Nanobody design against the chloroplast ATP synthase epsilon chain

The nanobody covered a patch of beta strands and a short loop on the chloroplastic ATP synthase epsilon chain, a surface that mixes nonpolar side chains with polar and charged ones. All structures and outcomes described here were predicted by a model, and none was verified by measurement.

Target sequence: MTLNLCVLTPNRIVWDSEVKEIILSTNSGQIGVLANHAPIATAVDIGILKIRLANQWLTMALMGGFARIGNNEITILVNDAEKNSDIDPQEAQQTLEIAEANLRKAEGKRQTIEANLALRRARTRVEALNTI

Starting nanobody: QVQLVESGGGLVQAGGTLKLSCAASGSISHLLAIAWYRQAPGKQRELVASIARNGGTNYADSVKGRFTISKDNAENTLYLRMNSLKPEDTAVYYCKAHELIGNEPYAYWGQGTQVTVSS

This is the structural model for those sequences.
């Protein structure tokens, strides 16, 4: 049995291939998906997607969305996605520092919520660079 | 649920042109994406060209400048115009649609149409 993974954003298809396994961050925690997994539909948190090919893992930073799993097909629609190989380490670190500074300067509820979201996104991009 | 039927494949000489069609059983204007894939013998299926909901198009490097994807929302049909065909373009070509029902993303495949390019 083969497992197929498609990751897309509103603007493009980011990934579409056979995979051996994924580990996905959901609103209820991390789940592992292998072939013949029971059907599930779940929200996807801002977090790391781990993808196992043959003998290697790769990671992708996901900016939240929804996933549908069934019949050995995984379809993930997210607001944005970046493979770790596409993330510039220096830019990701600079973006993280900016997000941290903006949270410290945030005033009021809306600015604080927006700053925390930006920080979560920035941390996730840096995490993708450091996660196998 | 969207059903997809491809047509327009066939045998063509190298350098030739083909136009593939993918007829959808329902509206394609609301789809997240609709795309052409191909699978050559012994190879994994690969994305050839796609149209996102915002109208943006993407092409595989191997077909840029030679292939053009388009759609007709009134006729619920996706097209692939293939120019300057090469033997390595020989494959079964599939139409795929992505639909959002509620918050859940769904995928649908057509049955494929054979394209054979002879030298």
């Amino acid at each position: 049995m083969t497992l197929n993974l498609c990751v897309l954003t509103p603007n493009r298809i980011v990934w579409d291939s056979e995979v051996k396994e994924i580990i996905l961050s959901t609103n209820s925690g991390q789940i592992g998906v292998l072939a013949n997994h029971a059907p599930i539909a779940t929200a996807v948190d801002i977090g790391i997607l781990k993808i196992r090919l043959a003998n290697q893992w790769l990671t992708m930073a996901l900016m939240g969305g929804f996933a549908r799993i069934g019949n050995n097909e995984i379809t993930i629609l997210v607001n944005d996605a970046e493979k770790n190989s596409d993330i510039d380490p220096q830019e990701a670190q600079q973006t993280l520092e900016i997000a941290e500074a903006n949270l410290r300067k945030a005033e009021g509820k809306r600015q604080t919520i927006e700053a925390n979201l930006a920080l979560r996104r920035a941390r996730t991009r840096v995490e993708a660079l450091n996660t196998i | 649920q969207v059903q997809l039927v491809e047509s327009g494949g066939g045998l063509v000489q190298a350098g030739g042109t083909l136009k593939l069609s993918c007829a959808a059983s329902g509206s394609i204007s609301h789809l997240l994406a609709i795309a052409w894939y191909r699978q050559a013998p012994g190879k994994q299926r690969e994305l050839v060209a796609s149209i996102a909901r915002n109208g943006g198009t993407n092409y595989a490097d191997s077909v840029k400048g030679r292939f053009t994807i388009s759609k007709d929302n009134a006729e619920n049909t996706l097209y692939l115009r293939m120019n300057s065909l090469k033997p390595e373009d020989t494959a079964v070509y599939y139409c795929k649609a992505h639909e959002l029902i509620g918050n859940e993303p769904y995928a649908y495949w057509g049955q494929g149409t054979q394209v054979t390019v002879s030298s």

Residues are numbered sequentially along each chain, not by an antibody scheme. At the start, the binder's CDR3 loop lay across target Cys6, Leu8, Ala41, Phe66, Arg68, Thr75 and Leu77. CDR1 also reached target Leu77, CDR2 met target Asn11, and binder Tyr37 and Lys96 engaged target Asp16. Each step was made on the current lead, initially this starting design.

1. Pro105Thr made the modelled interaction much weaker. This CDR3 proline had rested against target Phe66, Thr75 and Leu77, and with threonine the binder could not be placed reliably. Losing the rigid ring while bringing a hydroxyl to a largely nonpolar patch may have been responsible.

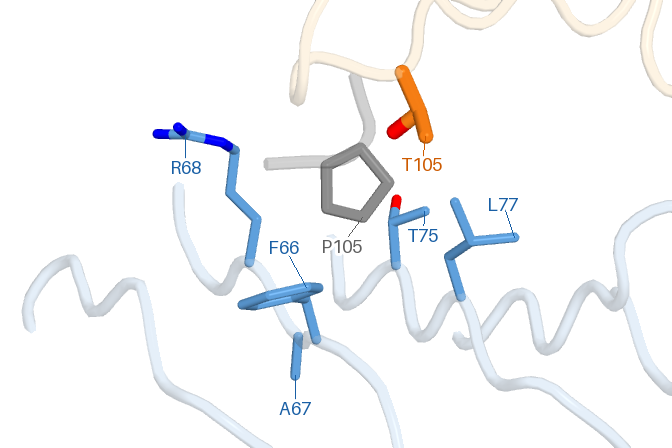
Pro105Thr near target Phe66, Arg68, Thr75 and Leu77, with the old side chain gray, the new one orange and target residues blue. The close-ups each come from a single predicted structure, whose polar contacts are dashed; the text counts only contacts that most of the models share.

2. Pro105Leu was predicted to impair binding severely. The proline's fit against target Phe66, Thr75 and Leu77 gave way to an uncertain pose. Leucine is nonpolar, so hydrophobicity alone seemed insufficient, and its longer side chain may have been hard to accommodate.

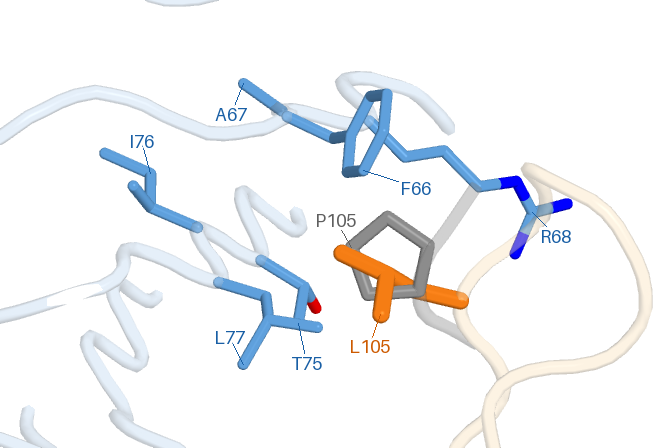
Pro105Leu beside target Phe66, Thr75, Ile76 and Leu77.

3. Lys96Leu was far inferior by the score. The lysine, at the base of CDR3, had formed a salt bridge with target Asp16. Leucine kept much of the hydrocarbon bulk but had no charge to pair with the aspartate, and no dependable complex emerged.

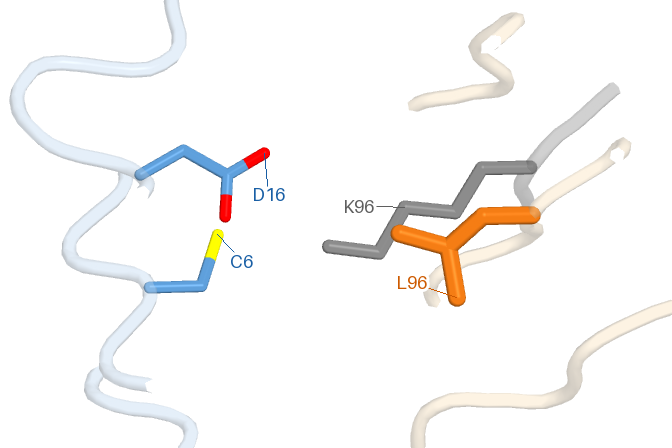
Lys96Leu with target Cys6 and Asp16.

4. With Lys96Ala, predicted affinity was much lower, and the binder's placement was again unresolved. Both a large and a small neutral side chain had now failed here, which suggested that the positive charge opposite target Asp16 was what mattered.

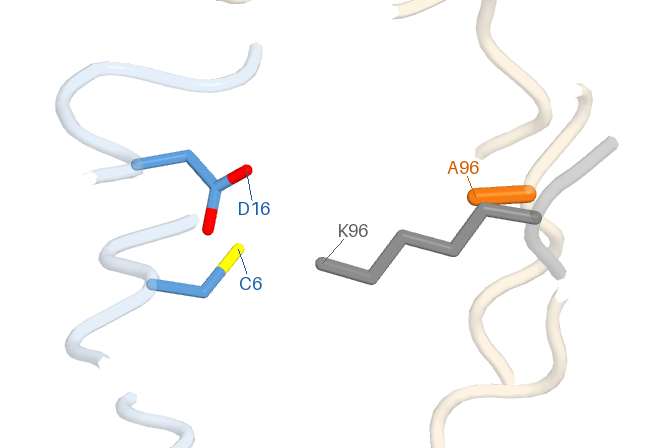
Lys96Ala with target Cys6 and Asp16.

5. Pro105Leu + Tyr106Arg was predicted to be highly damaging and yielded no trustworthy pose. Binder Tyr106 had lain against target Arg68, where another arginine might be repelled. However, Pro105Leu had been very harmful alone, so the effect of the arginine could not be separated.

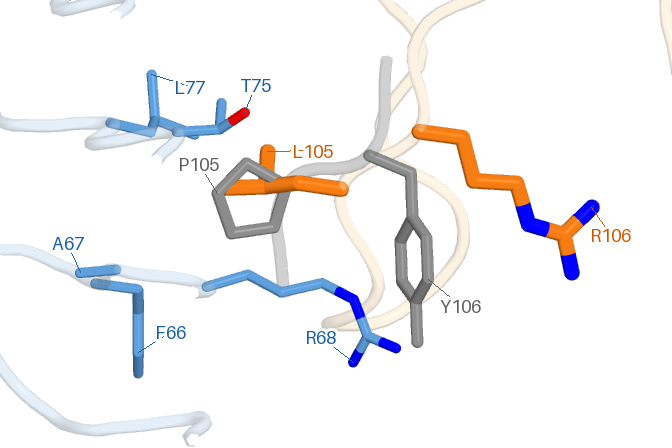
Pro105Leu + Tyr106Arg near target Phe66, Arg68, Thr75 and Leu77.

6. Ala107Thr weakened the modelled interaction, and the starting design remained the current lead. The CDR3 alanine had only grazed target Thr75. Threonine formed a hydrogen bond to it, and binder Tyr106 gained one to target Arg68. These added contacts did not explain the decline.

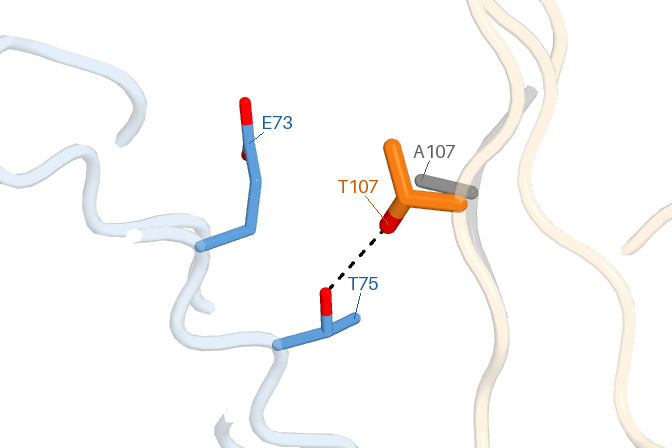
Ala107Thr beside target Glu73 and Thr75.

7. His98Phe was predicted to improve binding greatly, and the variant became the current lead. In CDR3, histidine had packed against target Cys6 and Leu8. Phenylalanine kept those contacts and also reached Ile13. A ring of similar size without polar nitrogens probably suited this hydrophobic part of the strands better.

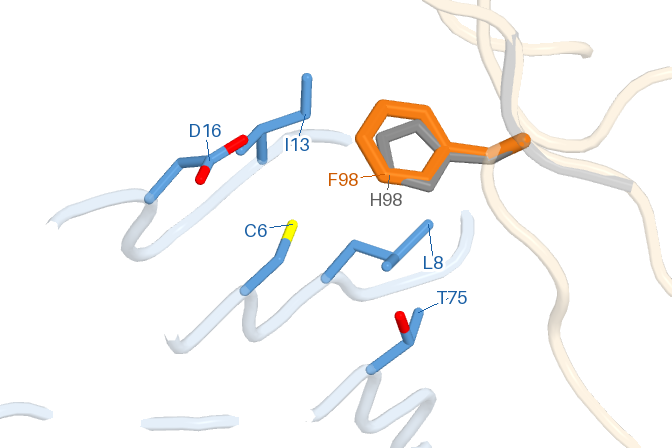
His98Phe among target Cys6, Leu8, Ile13 and Asp16.

8. Pro105Arg sharply lowered predicted affinity. In the current lead, the proline had nestled among target Phe66, Arg68, Thr75 and Leu77, whereas the variant had no well-defined position on the target. A long, positive side chain was plausibly too large for the site and unwelcome beside target Arg68.

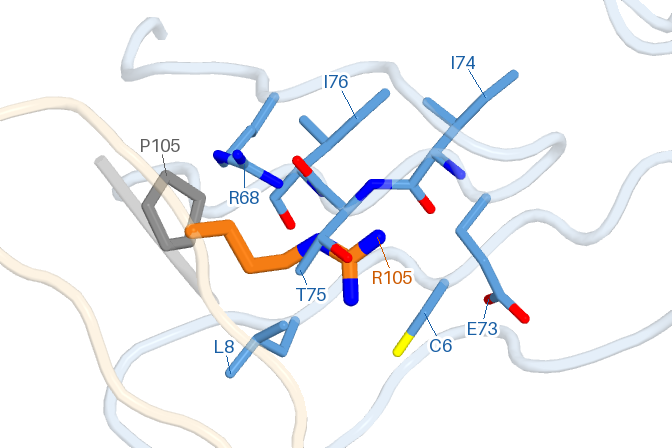
Pro105Arg, laid onto the earlier design's pose, with target Leu8, Arg68, Glu73 and Thr75.

9. Asn54Gly + Gly56Asp + Glu104Leu strengthened the modelled interaction, and all three changes were carried forward. In CDR2, position 54 gave up its hydrogen bond to target Asn11, while the new Asp56 lightly touched that residue. In CDR3, Leu104 kept the glutamate's packing against target Ala41 and Phe66 but lost its salt bridge to Arg68, which gained a backbone hydrogen bond with binder Pro105. Leucine may have suited its nonpolar neighbours better, although no single change could be credited.

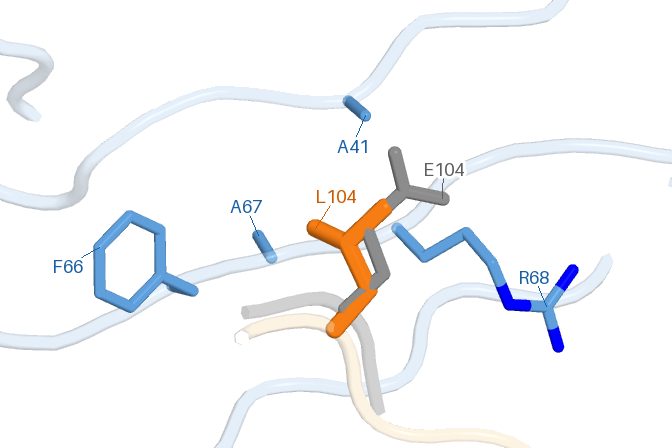
Glu104Leu with target Ala41, Phe66, Ala67 and Arg68.

10. Phe98Trp was predicted to be strongly damaging. Tryptophan met the same target residues, Cys6, Leu8 and Ile13, but binder Leu32 lost contact with target Leu8, and binder Pro105 lost its backbone hydrogen bond to target Arg68. New polar links from binder Lys96 and Trp109 to target Glu73 did not compensate. The larger ring may have shifted the binder on the strands.

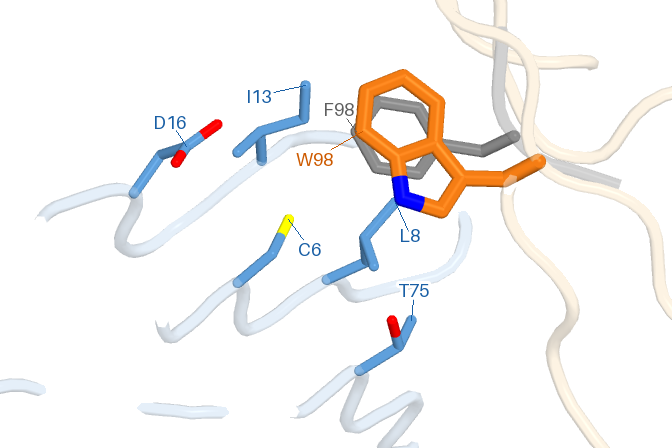
Phe98Trp among target Cys6, Leu8, Ile13 and Thr75.

11. Arg53His + Pro105Val + Tyr106Ile was predicted to be tolerated, with no clear gain, and was not kept. In CDR2, His53 brushed target Pro10, where arginine had made no lasting contact. Val105 lost the proline's contact with target Phe66 but stayed against Thr75 and Leu77, with backbone hydrogen bonds to Arg68 and Thr75. Ile106 lay on target Arg68 as tyrosine had. Elsewhere, binder Asn58 bonded to the backbone of target Asn11, and binder Leu32 left target Leu8. In this combination, a compact nonpolar residue could apparently stand in for proline.

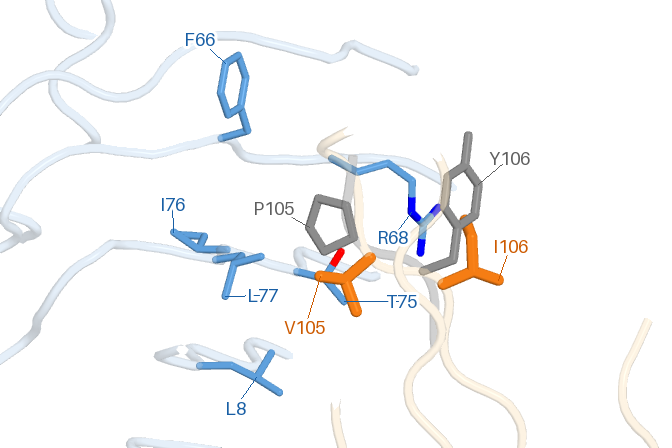
Pro105Val + Tyr106Ile near target Phe66, Arg68, Thr75 and Leu77.

12. Phe98Ile + Leu104Gln was inferior to the current lead by the score. Ile98 retained target Leu8 but no longer reached Cys6 or Ile13, while Gln104 packed against target Arg68 as well as Ala41 and Phe66. Binder Pro105 lost its backbone bond to target Arg68, although binder Tyr106 and Trp109 gained hydrogen bonds to target Arg68 and Glu73, respectively. Reduced coverage at position 98 was a plausible cause, but it was not isolated.

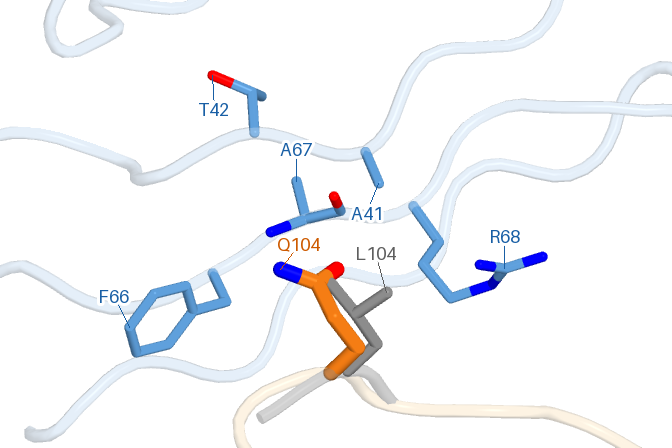
Leu104Gln beside target Ala41, Thr42, Phe66 and Arg68.

13. Tyr106Phe left predicted affinity essentially unchanged, and the current lead kept its tyrosine. Either ring lay against target Arg68, so the hydroxyl appeared to contribute little.

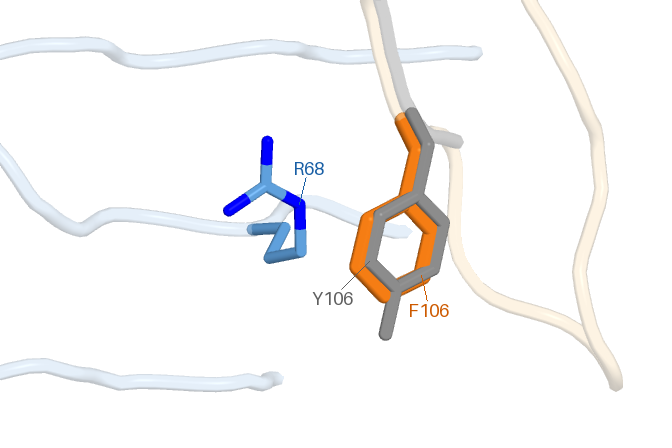
Tyr106Phe next to target Arg68.

14. Pro105Leu, now made on the current lead, gave a far weaker modelled interaction. Leucine kept the backbone hydrogen bond to target Arg68 and the contacts with Thr75 and Leu77, but exchanged Phe66 for Ile76. Binder Leu104 came away from target Ala41, and binder Leu32 from target Leu8. This suggested that the longer side chain displaced its neighbours.

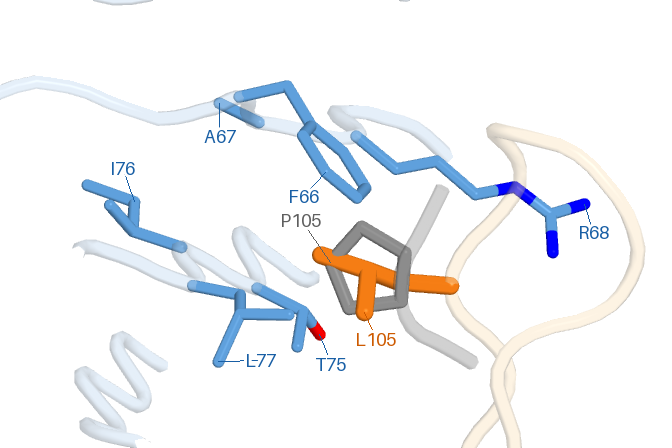
Pro105Leu with target Phe66, Arg68, Thr75, Ile76 and Leu77.

15. Ala33Ile + Pro105Val was predicted to be advantageous, and both changes entered the current lead. In CDR1, alanine had made no stable contact, whereas isoleucine reached target Arg12 and Ile13. Val105 traded target Phe66 for Leu8, keeping Thr75, Leu77 and the backbone bond to Arg68. Binder Leu32 moved from target Leu8 to Pro10, and binder Asp56 and Asn58 gained hydrogen bonds to target Asn11. Isoleucine may have filled unused space, but neither change was tested alone.

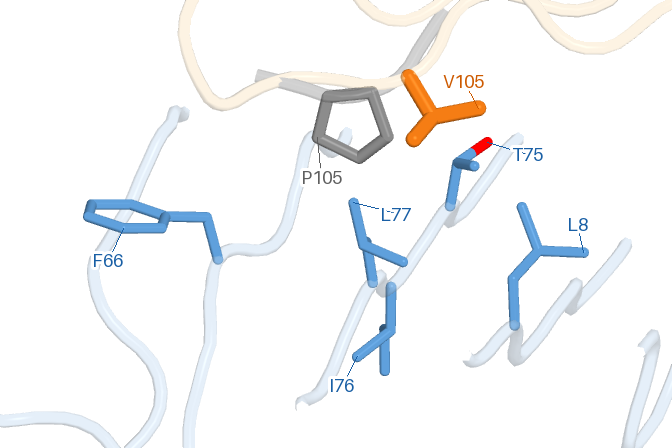
Pro105Val among target Leu8, Phe66, Thr75 and Leu77.

16. Ser50Glu + Leu100Phe was predicted to impair binding. In CDR2, serine had scarcely reached target Ile13, while glutamate packed against Arg12 and Ile13 and hydrogen-bonded to the Ile13 backbone. In CDR3, Phe100 met target Leu77 as leucine had. However, binder Asn58 lost its bond to the target Asn11 backbone, and binder Val105 lost target Leu8. The larger residues may have disturbed more than they added.

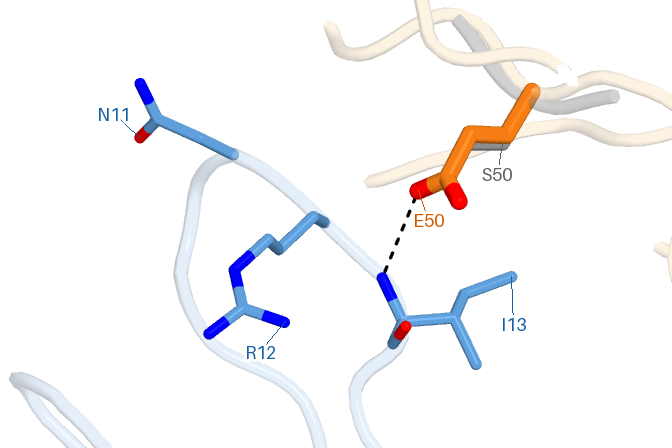
Ser50Glu beside target Asn11, Arg12 and Ile13.

17. With Leu32Asn + Val105Thr, predicted affinity was lower. In CDR1, leucine had spanned target Pro10 and Leu77, but asparagine only skimmed Pro10. Thr105 kept target Leu8 and Thr75 while losing Leu77 and the backbone bond to Arg68, and binder Asp56 and Asn58 let go of target Asn11. New packing by binder Ile33, Gln44 and Leu100, on target Asn11, Glu18 and Pro10 respectively, did not offset this. Polar replacements probably suited the surroundings of target Leu77 poorly.

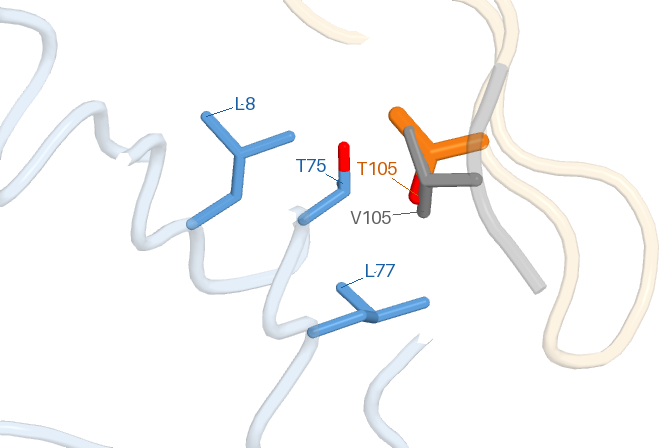
Val105Thr with target Leu8, Thr75 and Leu77.

The best design overall came from step 15 and carried Ala33Ile + Asn54Gly + Gly56Asp + His98Phe + Glu104Leu + Pro105Val. It was far superior to the start by the score, and its interface was predicted with confidence.

Final nanobody: QVQLVESGGGLVQAGGTLKLSCAASGSISHLLIIAWYRQAPGKQRELVASIARGGDTNYADSVKGRFTISKDNAENTLYLRMNSLKPEDTAVYYCKAFELIGNLVYAYWGQGTQVTVSS

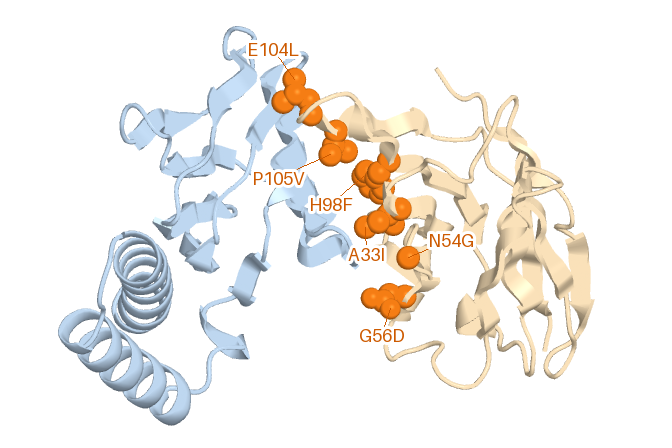
The whole final complex, with the target pale blue, the binder pale orange and side chains that differ from the start as orange spheres.

On this target, the predictions favored a closely fitted nonpolar CDR3 with polar contacts at its edges. The clearest preferences were for binder Lys96, paired with target Asp16, and Phe98, covering target Cys6, Leu8 and Ile13. Binder position 105 called for a compact nonpolar residue against target Thr75 and Leu77, either proline or, in the combinations tried, valine. Position 106 was more permissive, accepting tyrosine or phenylalanine against target Arg68.

With support only from combined changes, the predictions also favored binder Leu104 near target Ala41, Ile33 against target Arg12 and Ile13, Leu32 across target Pro10 and Leu77, and CDR2 hydrogen bonds to target Asn11. They disfavored removing the charge at binder position 96, enlarging the ring at 98 to tryptophan, and placing a long or polar side chain at 105. Extra hydrogen bonds were no guarantee of higher predicted affinity, since variants that added them at binder positions 50 and 107 fell behind.